How does a small protein get a grip on helices that display greasy side chains right beside charged and polar ones? That was the problem posed by this site on the molecular chaperone GrpE from Catenibacillus scindens, where leucine, methionine and aromatic rings lay between an arginine and a serine-rich loop. The structures and outcomes here all came from computational prediction, and none from experiment.

The target sequence: MFFKKSKRPSSQSNMLSDEIHQLHIKQEDCIQRIARMQEKLDSAISQQNMNKKIQEDLCGQLNENTRELRQHHMALEDFLDTVEEQCQCHEKISSLQSDNQALLQSCLRYYTLLWNMENSASSPSIPDSFIAQLRTFHEQMEPVLQKCGIQIIDQTGISVDYTIHEVTAVSDTGDAALDRKVAQILTPGFIYKGNIHKKARVLAFRLAAKETEMPSGHSIEKKGDSFNV

The starting binder: MDDFEKLLEFIRKNKDDVVKAIKEFNEAYKKNGVDSKKFSSGDYIVFIQRFEEDDEIFYMILIYDKSGSWYLFEISDEEFKELLKLI

The predicted pose of the binder on its target:
């Protein structure tokens, strides 16, 4: 049987009760702070997960855009290659056309030289055999030029056509049927594949009104300039 | 050597007949607008052709030596005018 001592004065017991109450208040405040920190952490984790999903979606969009840009770049390269090939072909065609024009002009100069040697005004004593040789060369060249698509304008006695003839002078005539007809070819003209390359230079007939006697009762009325040059 | 210098060298070898033909051609051109003419003089047949193409004027001078040689000279309008001063 042992002695029980009261170990607590009433004022000391009251101080201990107050200290225990303040510790419970502080403990409850700490519990609430921990709960608030947990809520903030959960919110921060949720936000981090949302940001990660947004980043993954953006990376997917960038990869798709990169793939589309590569496809457009490949299509552009193919288009540019096609344009370059067409430009190179155009340059080759242009160069060949320029070369063909130079050859055509050279061939037609020498043809004109031969034609004029045969048909030009002569001094006395030029041998007939020399002219016959020139005529033979001229006649051999004509079918070759025609096969190349060259039409020669060298006909006399036809009506003057200002699309193919250049009238440089006139020759007076008393015959009304010859008026405005080609009297002489001075230089041959050429049509290349349907286009005028060079007009023929010609003398044209002109009806001489002063040299033509008008019979009584025959009036020749011509519209516009009735007497051509 | 270009054709003008060759023509001058050819003429210097006492080719008076060729010189005469060139002068007669120029007179025929001035008087009558003749673009081409044939000449026979001495040992030569001379043919002269004036061309006018795309605002360019030039001359072809063909000389046939009756022994069988052909000579062809192409000269500009400026060279033809100079040729006339020298002969």
């Amino acid at each position: 049987m042992f002695f029980k001592k009261s170990k607590r004065p009433s004022s000391q017991s009251n101080m201990l009760s107050d200290e225990i109450h303040q510790l419970h208040i502080k403990q409850e405040d700490c519990i609430q702070r921990i709960a608030r920190m947990q809520e903030k952490l959960d919110s921060a984790i949720s936000q981090q997960n949302m940001n990660k999903k947004i980043q993954e979606d953006l990376c997917g969009q960038l990869n798709e855009n990169t793939r589309e840009l590569r496809q457009h770049h490949m299509a552009l390269e193919d288009f540019l290659d096609t344009v370059e090939e067409q430009c190179q072909c155009h340059e080759k065609i242009s160069s060949l056309q320029s070369d063909n024009q130079a050859l055509l002009q050279s061939c037609l100069r020498y043809y004109t030289l031969l034609w004029n040697m045969e048909n030009s005004a002569s001094s006395p004593s030029i041998p007939d055999s020399f002219i016959a040789q020139l005529r033979t060369f001229h006649e051999q060249m004509e079918p070759v030029l025609q096969k190349c698509g060259i039409q020669i304008i060298d006909q006399t006695g036809i009506s003057v056509d200002y699309t193919i003839h250049e009238v440089t002078a006139v020759s007076d005539t008393g015959d009304a049927a010859l008026d405005r007809k080609v009297a002489q070819i001075l230089t041959p003209g050429f049509i290349y594949k349907g286009n005028i390359h060079k007009k023929a230079r010609v003398l044209a007939f002109r009806l001489a009104a002063k040299e033509t006697e008008m019979p009584s009762g025959h009036s020749i009325e011509k519209k516009g300039d009735s007497f051509n040059v | 050597m270009d054709d003008f210098e060759k023509l001058l060298e050819f003429i210097r070898k006492n080719k008076d007949d060729v010189v005469k033909a060139i002068k007669e051609f120029n007179e025929a051109y001035k008087k009558n607008g003749v673009d081409s003419k044939k000449f026979s003089s001495g040992d030569y047949i001379v043919f002269i052709q004036r061309f006018e193409e795309d605002d360019e004027i030039f001359y072809m001078i063909l000389i046939y030596d009756k022994s069988g040689s052909w000579y062809l000279f192409e000269i500009s309008d400026e060279e033809f005018k100079e040729l006339l001063k020298l002969i």

This 87-residue minibinder faced the site with four strands. Residues numbered above 100 belong to the target, and lower numbers to the binder. Each round was compared with the reference, the best design up to that point.

The first round tried F47V on the binder's second strand, where Phe47 rested against the target's Leu113, Asn116 and Met117. The edit was predicted to impair binding. No reliable complex emerged, and valine was probably too short to cover that stretch of helix.

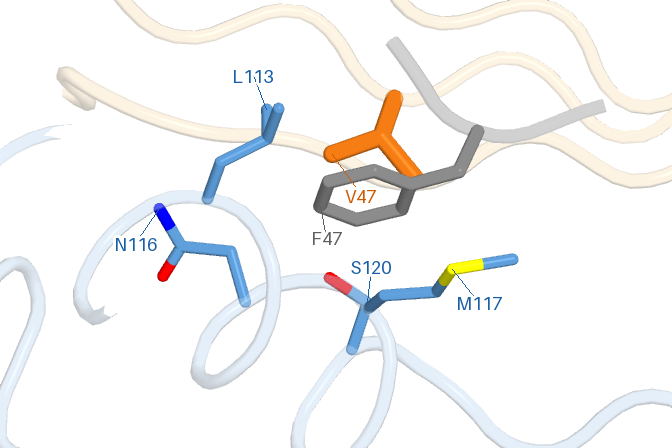
F47V near Leu113, Asn116 and Met117, with the old side chain in gray, the new one in orange and target residues in blue. In every panel, a dashed line is a polar contact in that particular model; a bond that most other predictions lack is treated as absent in the text.

Next came K38E, on the first strand. Lys38 hydrogen-bonded to the backbone of Met117 and Ser120 and to the following loop. Predicted binding was essentially unchanged. Glutamate gave up those bonds but lay against Ser120, Ala121 and Ile126, suggesting that the positive charge was dispensable.

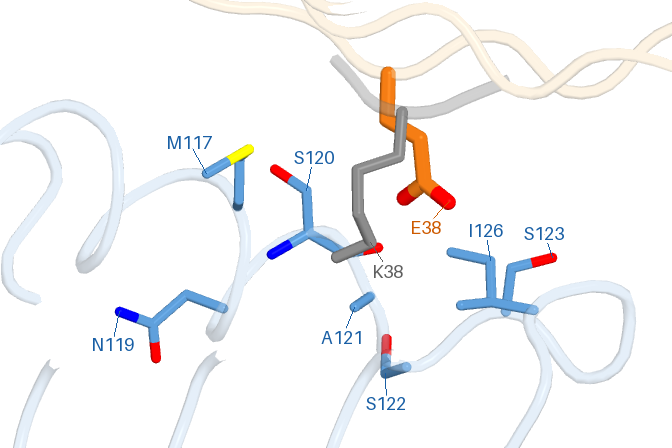
K38E beside Ser120, Ala121 and Ile126.

Round three, F47K/F51E, replaced the ring on Leu113 and Met117 and another on Arg109 and Thr112. This variant was predicted to bind more weakly. Its placement was uncertain; burying charges may have been costly, though neither edit was isolated.

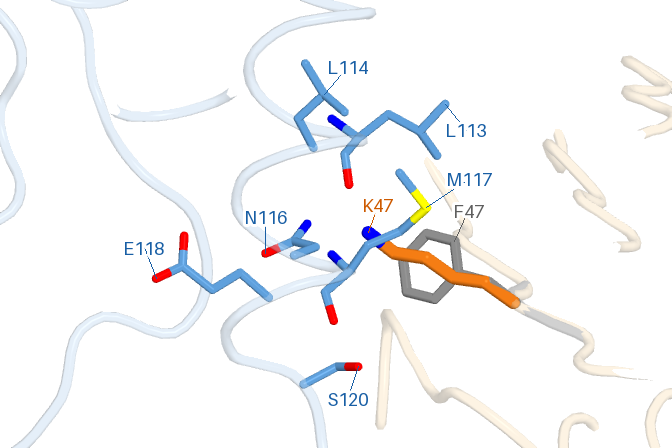
F47K, overlaid on the reference pose, near Leu113, Asn116 and Met117.

F47Y/F58Q added a hydroxyl to that same Phe47 and replaced Phe58, which leaned on Arg109 from the third strand. The pair was expected to reduce affinity. With no trustworthy structure, added polarity at either position was only a possible explanation.

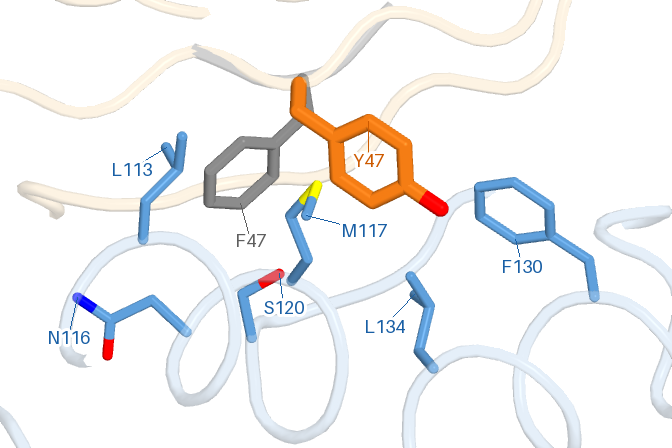
F47Y, overlaid on the reference pose, near Leu113, Met117 and Phe130.

Q49H altered a second-strand glutamine that touched Leu113 and hydrogen-bonded to Asn116. It made no appreciable difference to predicted binding, and the reference stayed. Histidine kept the bond and met Thr112 instead of Leu113, so either polar side chain seemed adequate.

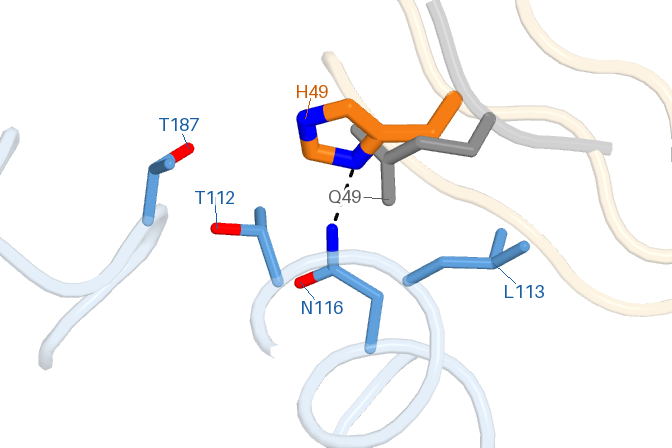
Q49H beside Thr112, Leu113 and Asn116.

Round six combined F47M/E53T. Besides the ring on Leu113 and Met117, it replaced Glu53, which formed a salt bridge with Arg109 and a hydrogen bond with Gln105. The combination was predicted to impair binding, and the model could not place it with confidence. Losing the ring, the charge or both could have been responsible.

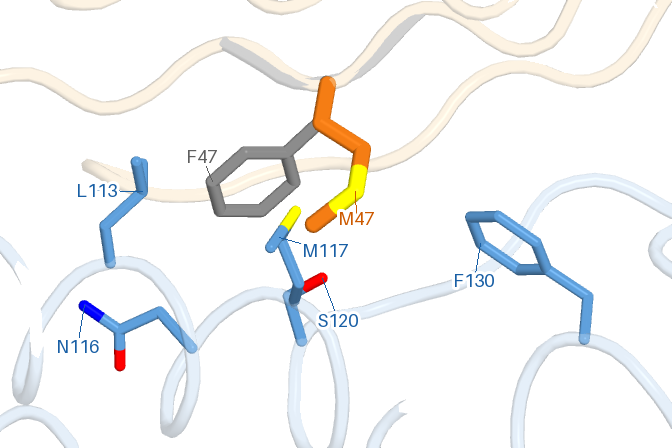
F47M, overlaid on the reference pose, near Leu113, Asn116 and Met117.

L72M moved to the fourth strand, where Leu72 only grazed Tyr110 and Leu113. The edit was predicted to improve binding and entered the reference. Methionine settled against Tyr110, presumably through its longer reach, while the binder's Phe51 and Leu62 gained contact with Leu113, and Ile45 with Pro127.

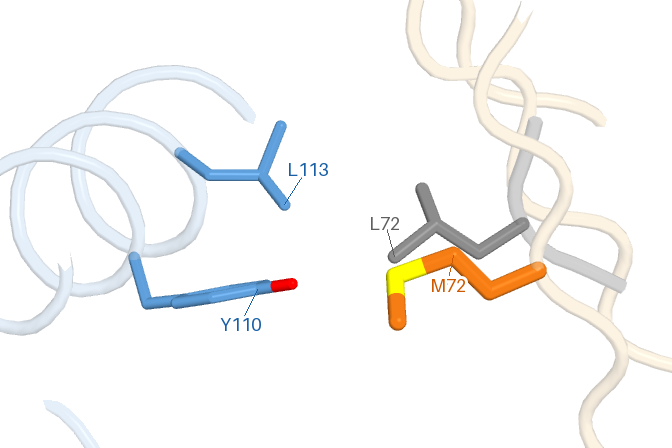
L72M next to Tyr110 and Leu113.

M60L/M72L put leucine in place of third-strand Met60, which lay on Tyr110 and Leu113, and of Met72, also on Tyr110. This design was predicted to bind far more weakly. No dependable pose was found, but shorter, branched side chains might have left Tyr110 uncovered.

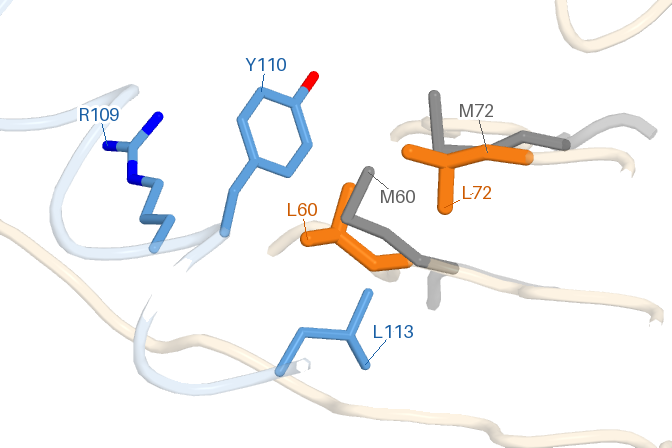
M60L/M72L near Arg109, Tyr110 and Leu113.

K38H returned to the lysine bonded to the end of the target helix and the adjoining loop. It was expected to reduce affinity sharply, and gave no convincing complex. Since glutamate had been tolerated, the rigid ring was a likelier culprit than the lost charge.

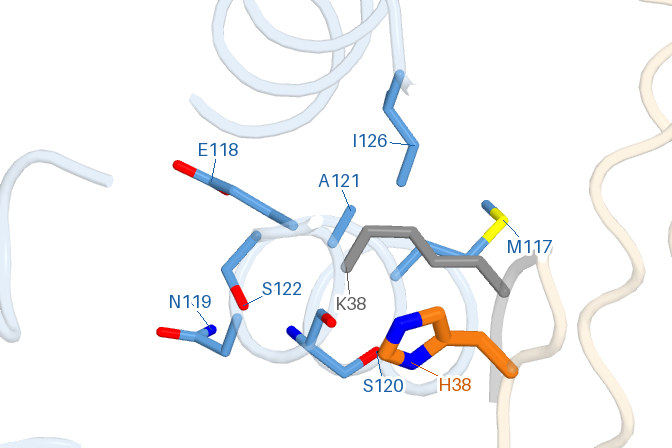
K38H beside Met117, Ser120 and Ser122.

Round ten made M60L alone, changing the methionine on Tyr110 and Leu113. That was predicted to impair binding. Leucine kept Leu113 but lost Tyr110, and the binder's Phe51 slipped off Leu113. A new salt bridge from Glu74 to Arg109 apparently could not make up for the lost packing.

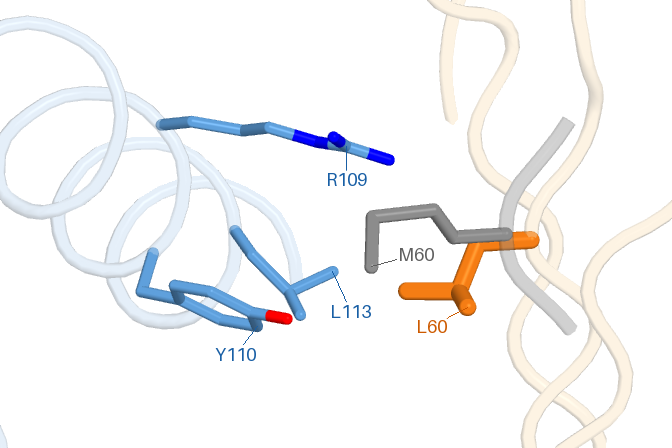
M60L near Arg109, Tyr110 and Leu113.

E74A trimmed that fourth-strand glutamate, which in the reference scarcely reached Arg109. The variant was predicted to bind much more weakly and had no reliable pose. So faint a contact did not explain the result, although longer-range attraction to the arginine may have mattered.

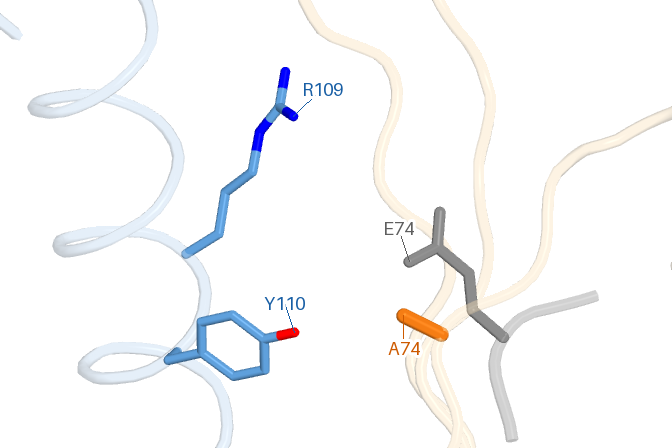
E74A near Arg109 and Tyr110.

S40P changed a first-strand serine that touched Ile126 and hydrogen-bonded through its backbone to Ser123. A large drop in affinity was expected. The complex was left uncertain, but proline lacks a backbone NH and restricts the chain, so it may have distorted the strand.

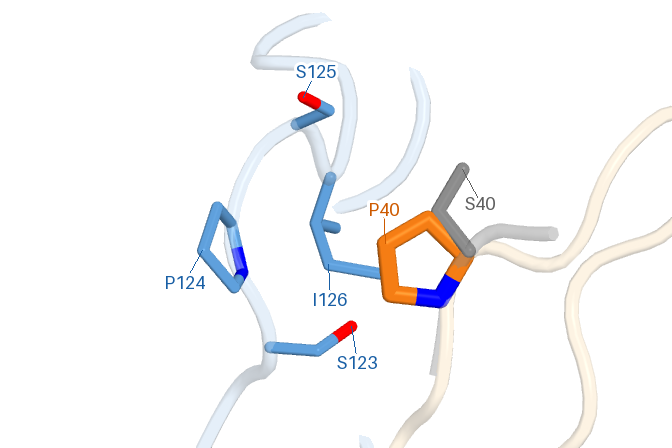
S40P, overlaid on the reference pose, beside Ser123, Ser125 and Ile126.

I45Y replaced a second-strand isoleucine nestled against Ile126, Pro127 and Phe130. It was predicted to impair binding severely. No credible arrangement appeared; tyrosine was perhaps too bulky or too polar for this nonpolar corner.

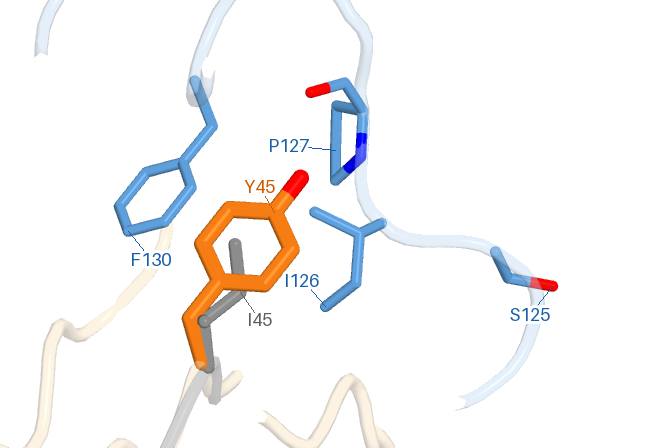
I45Y, overlaid on the reference pose, among Ile126, Pro127 and Phe130.

S36H/M60L paired a change to first-strand Ser36, barely in reach of Asn116, Ser120 and Ala121, with the replacement of the methionine on Tyr110 and Leu113. Together they were predicted to weaken binding greatly, and the pose was unresolved. M60L had already been unfavorable, but this round could not separate the two edits.

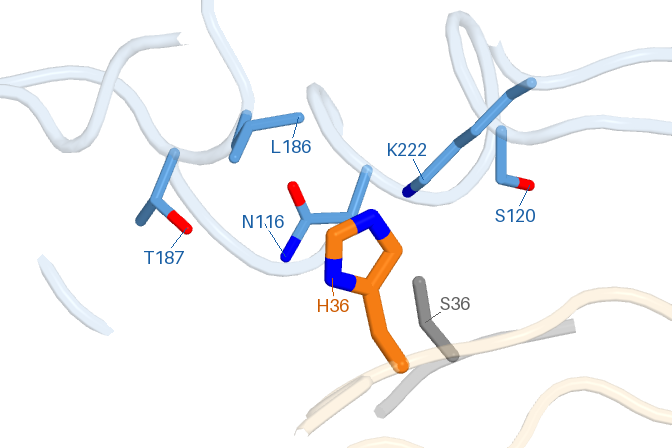
S36H near Asn116 and Ser120.

Round fifteen applied S36H alone to that marginally engaged serine. It was expected to enhance affinity and was carried forward. Histidine reached Asn116 and the binder's Ser40 gained a hydrogen bond to Ser125, plausibly outweighing the backbone bonds that Lys38 lost to Ala121 and Ser123. Evidently its effect depended on the residue at position 60.

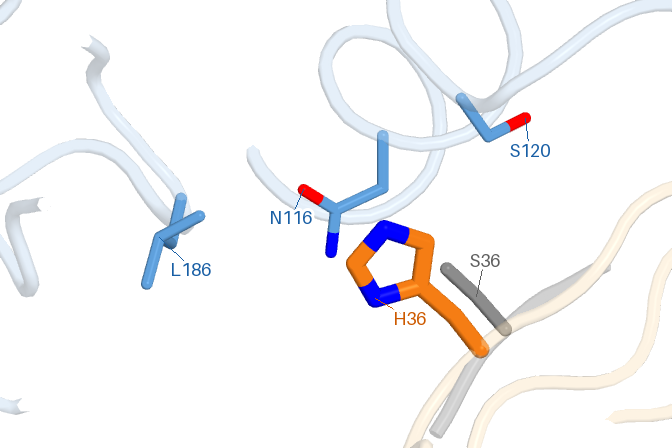
S36H beside Asn116, Ser120 and Leu186.

M72L then swapped the methionine resting on Tyr110 for the original leucine. The reversal was predicted to impair binding substantially. Leucine again only skimmed Tyr110 and Leu113, and the binder's Phe51 and Leu62 lost Leu113. Methionine thus seemed to help seat the neighboring strands too.

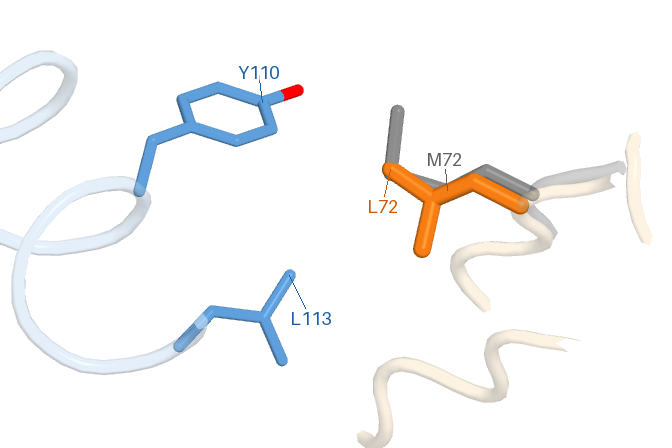
M72L next to Tyr110 and Leu113.

K38M/L62V replaced the lysine still bonded to Met117, Ser120 and Ser122, along with a third-strand leucine on Leu113 and Met117. The design was predicted to bind more tightly and became the reference. Met38 spread across Met117, Ser120, Ala121, Ile126 and Phe130, Val62 kept the leucine's partners, and Tyr64 gained a hydrogen bond to Gln133. Broader nonpolar packing was a plausible cause, but neither edit could take the credit alone.

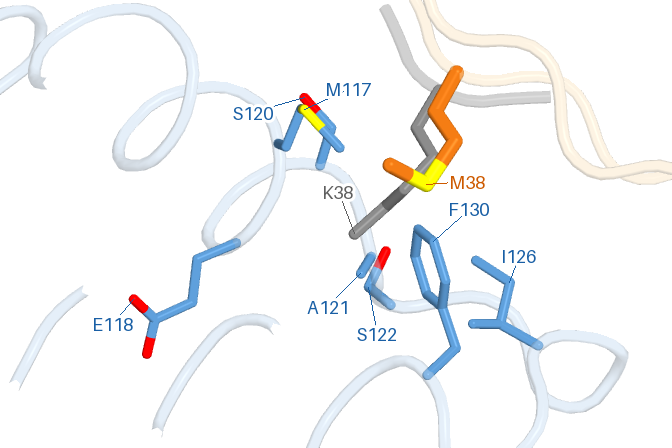
K38M among Met117, Ser120, Ile126 and Phe130.

That design, carrying S36H/K38M/L62V/L72M, was the best overall. It had a confidently modelled interface and was predicted to bind far more tightly than the start.

Its sequence: MDDFEKLLEFIRKNKDDVVKAIKEFNEAYKKNGVDHKMFSSGDYIVFIQRFEEDDEIFYMIVIYDKSGSWYMFEISDEEFKELLKLI

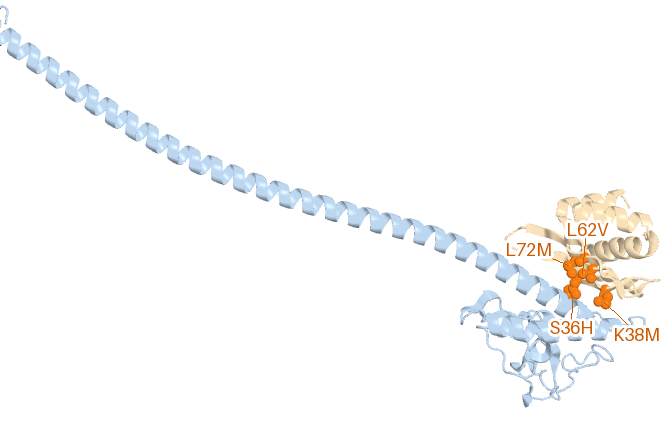
The final complex, with the target in pale blue, the binder in pale orange and the changed side chains as orange spheres.

So what did this target want? The predictions favored a nonpolar center, with methionines at binder positions 60 and 72 reaching Tyr110, Phe47 and an aliphatic residue at 62 covering Leu113 and Met117, and a compact Ile45 against Ile126, Pro127 and Phe130. Position 38 accepted long, flexible side chains, with methionine in the best design.

Around that center, they favored His36 against Asn116, a hydrogen-bonding residue at 49, Ser40 beside the loop and Glu74 near Arg109. Phe51, Glu53 and Phe58 also met Arg109, though none was tested alone. The substitutions to avoid, by these predictions, were leucine at 60 or 72, valine at 47, histidine at 38, proline at 40, tyrosine at 45 and alanine at 74.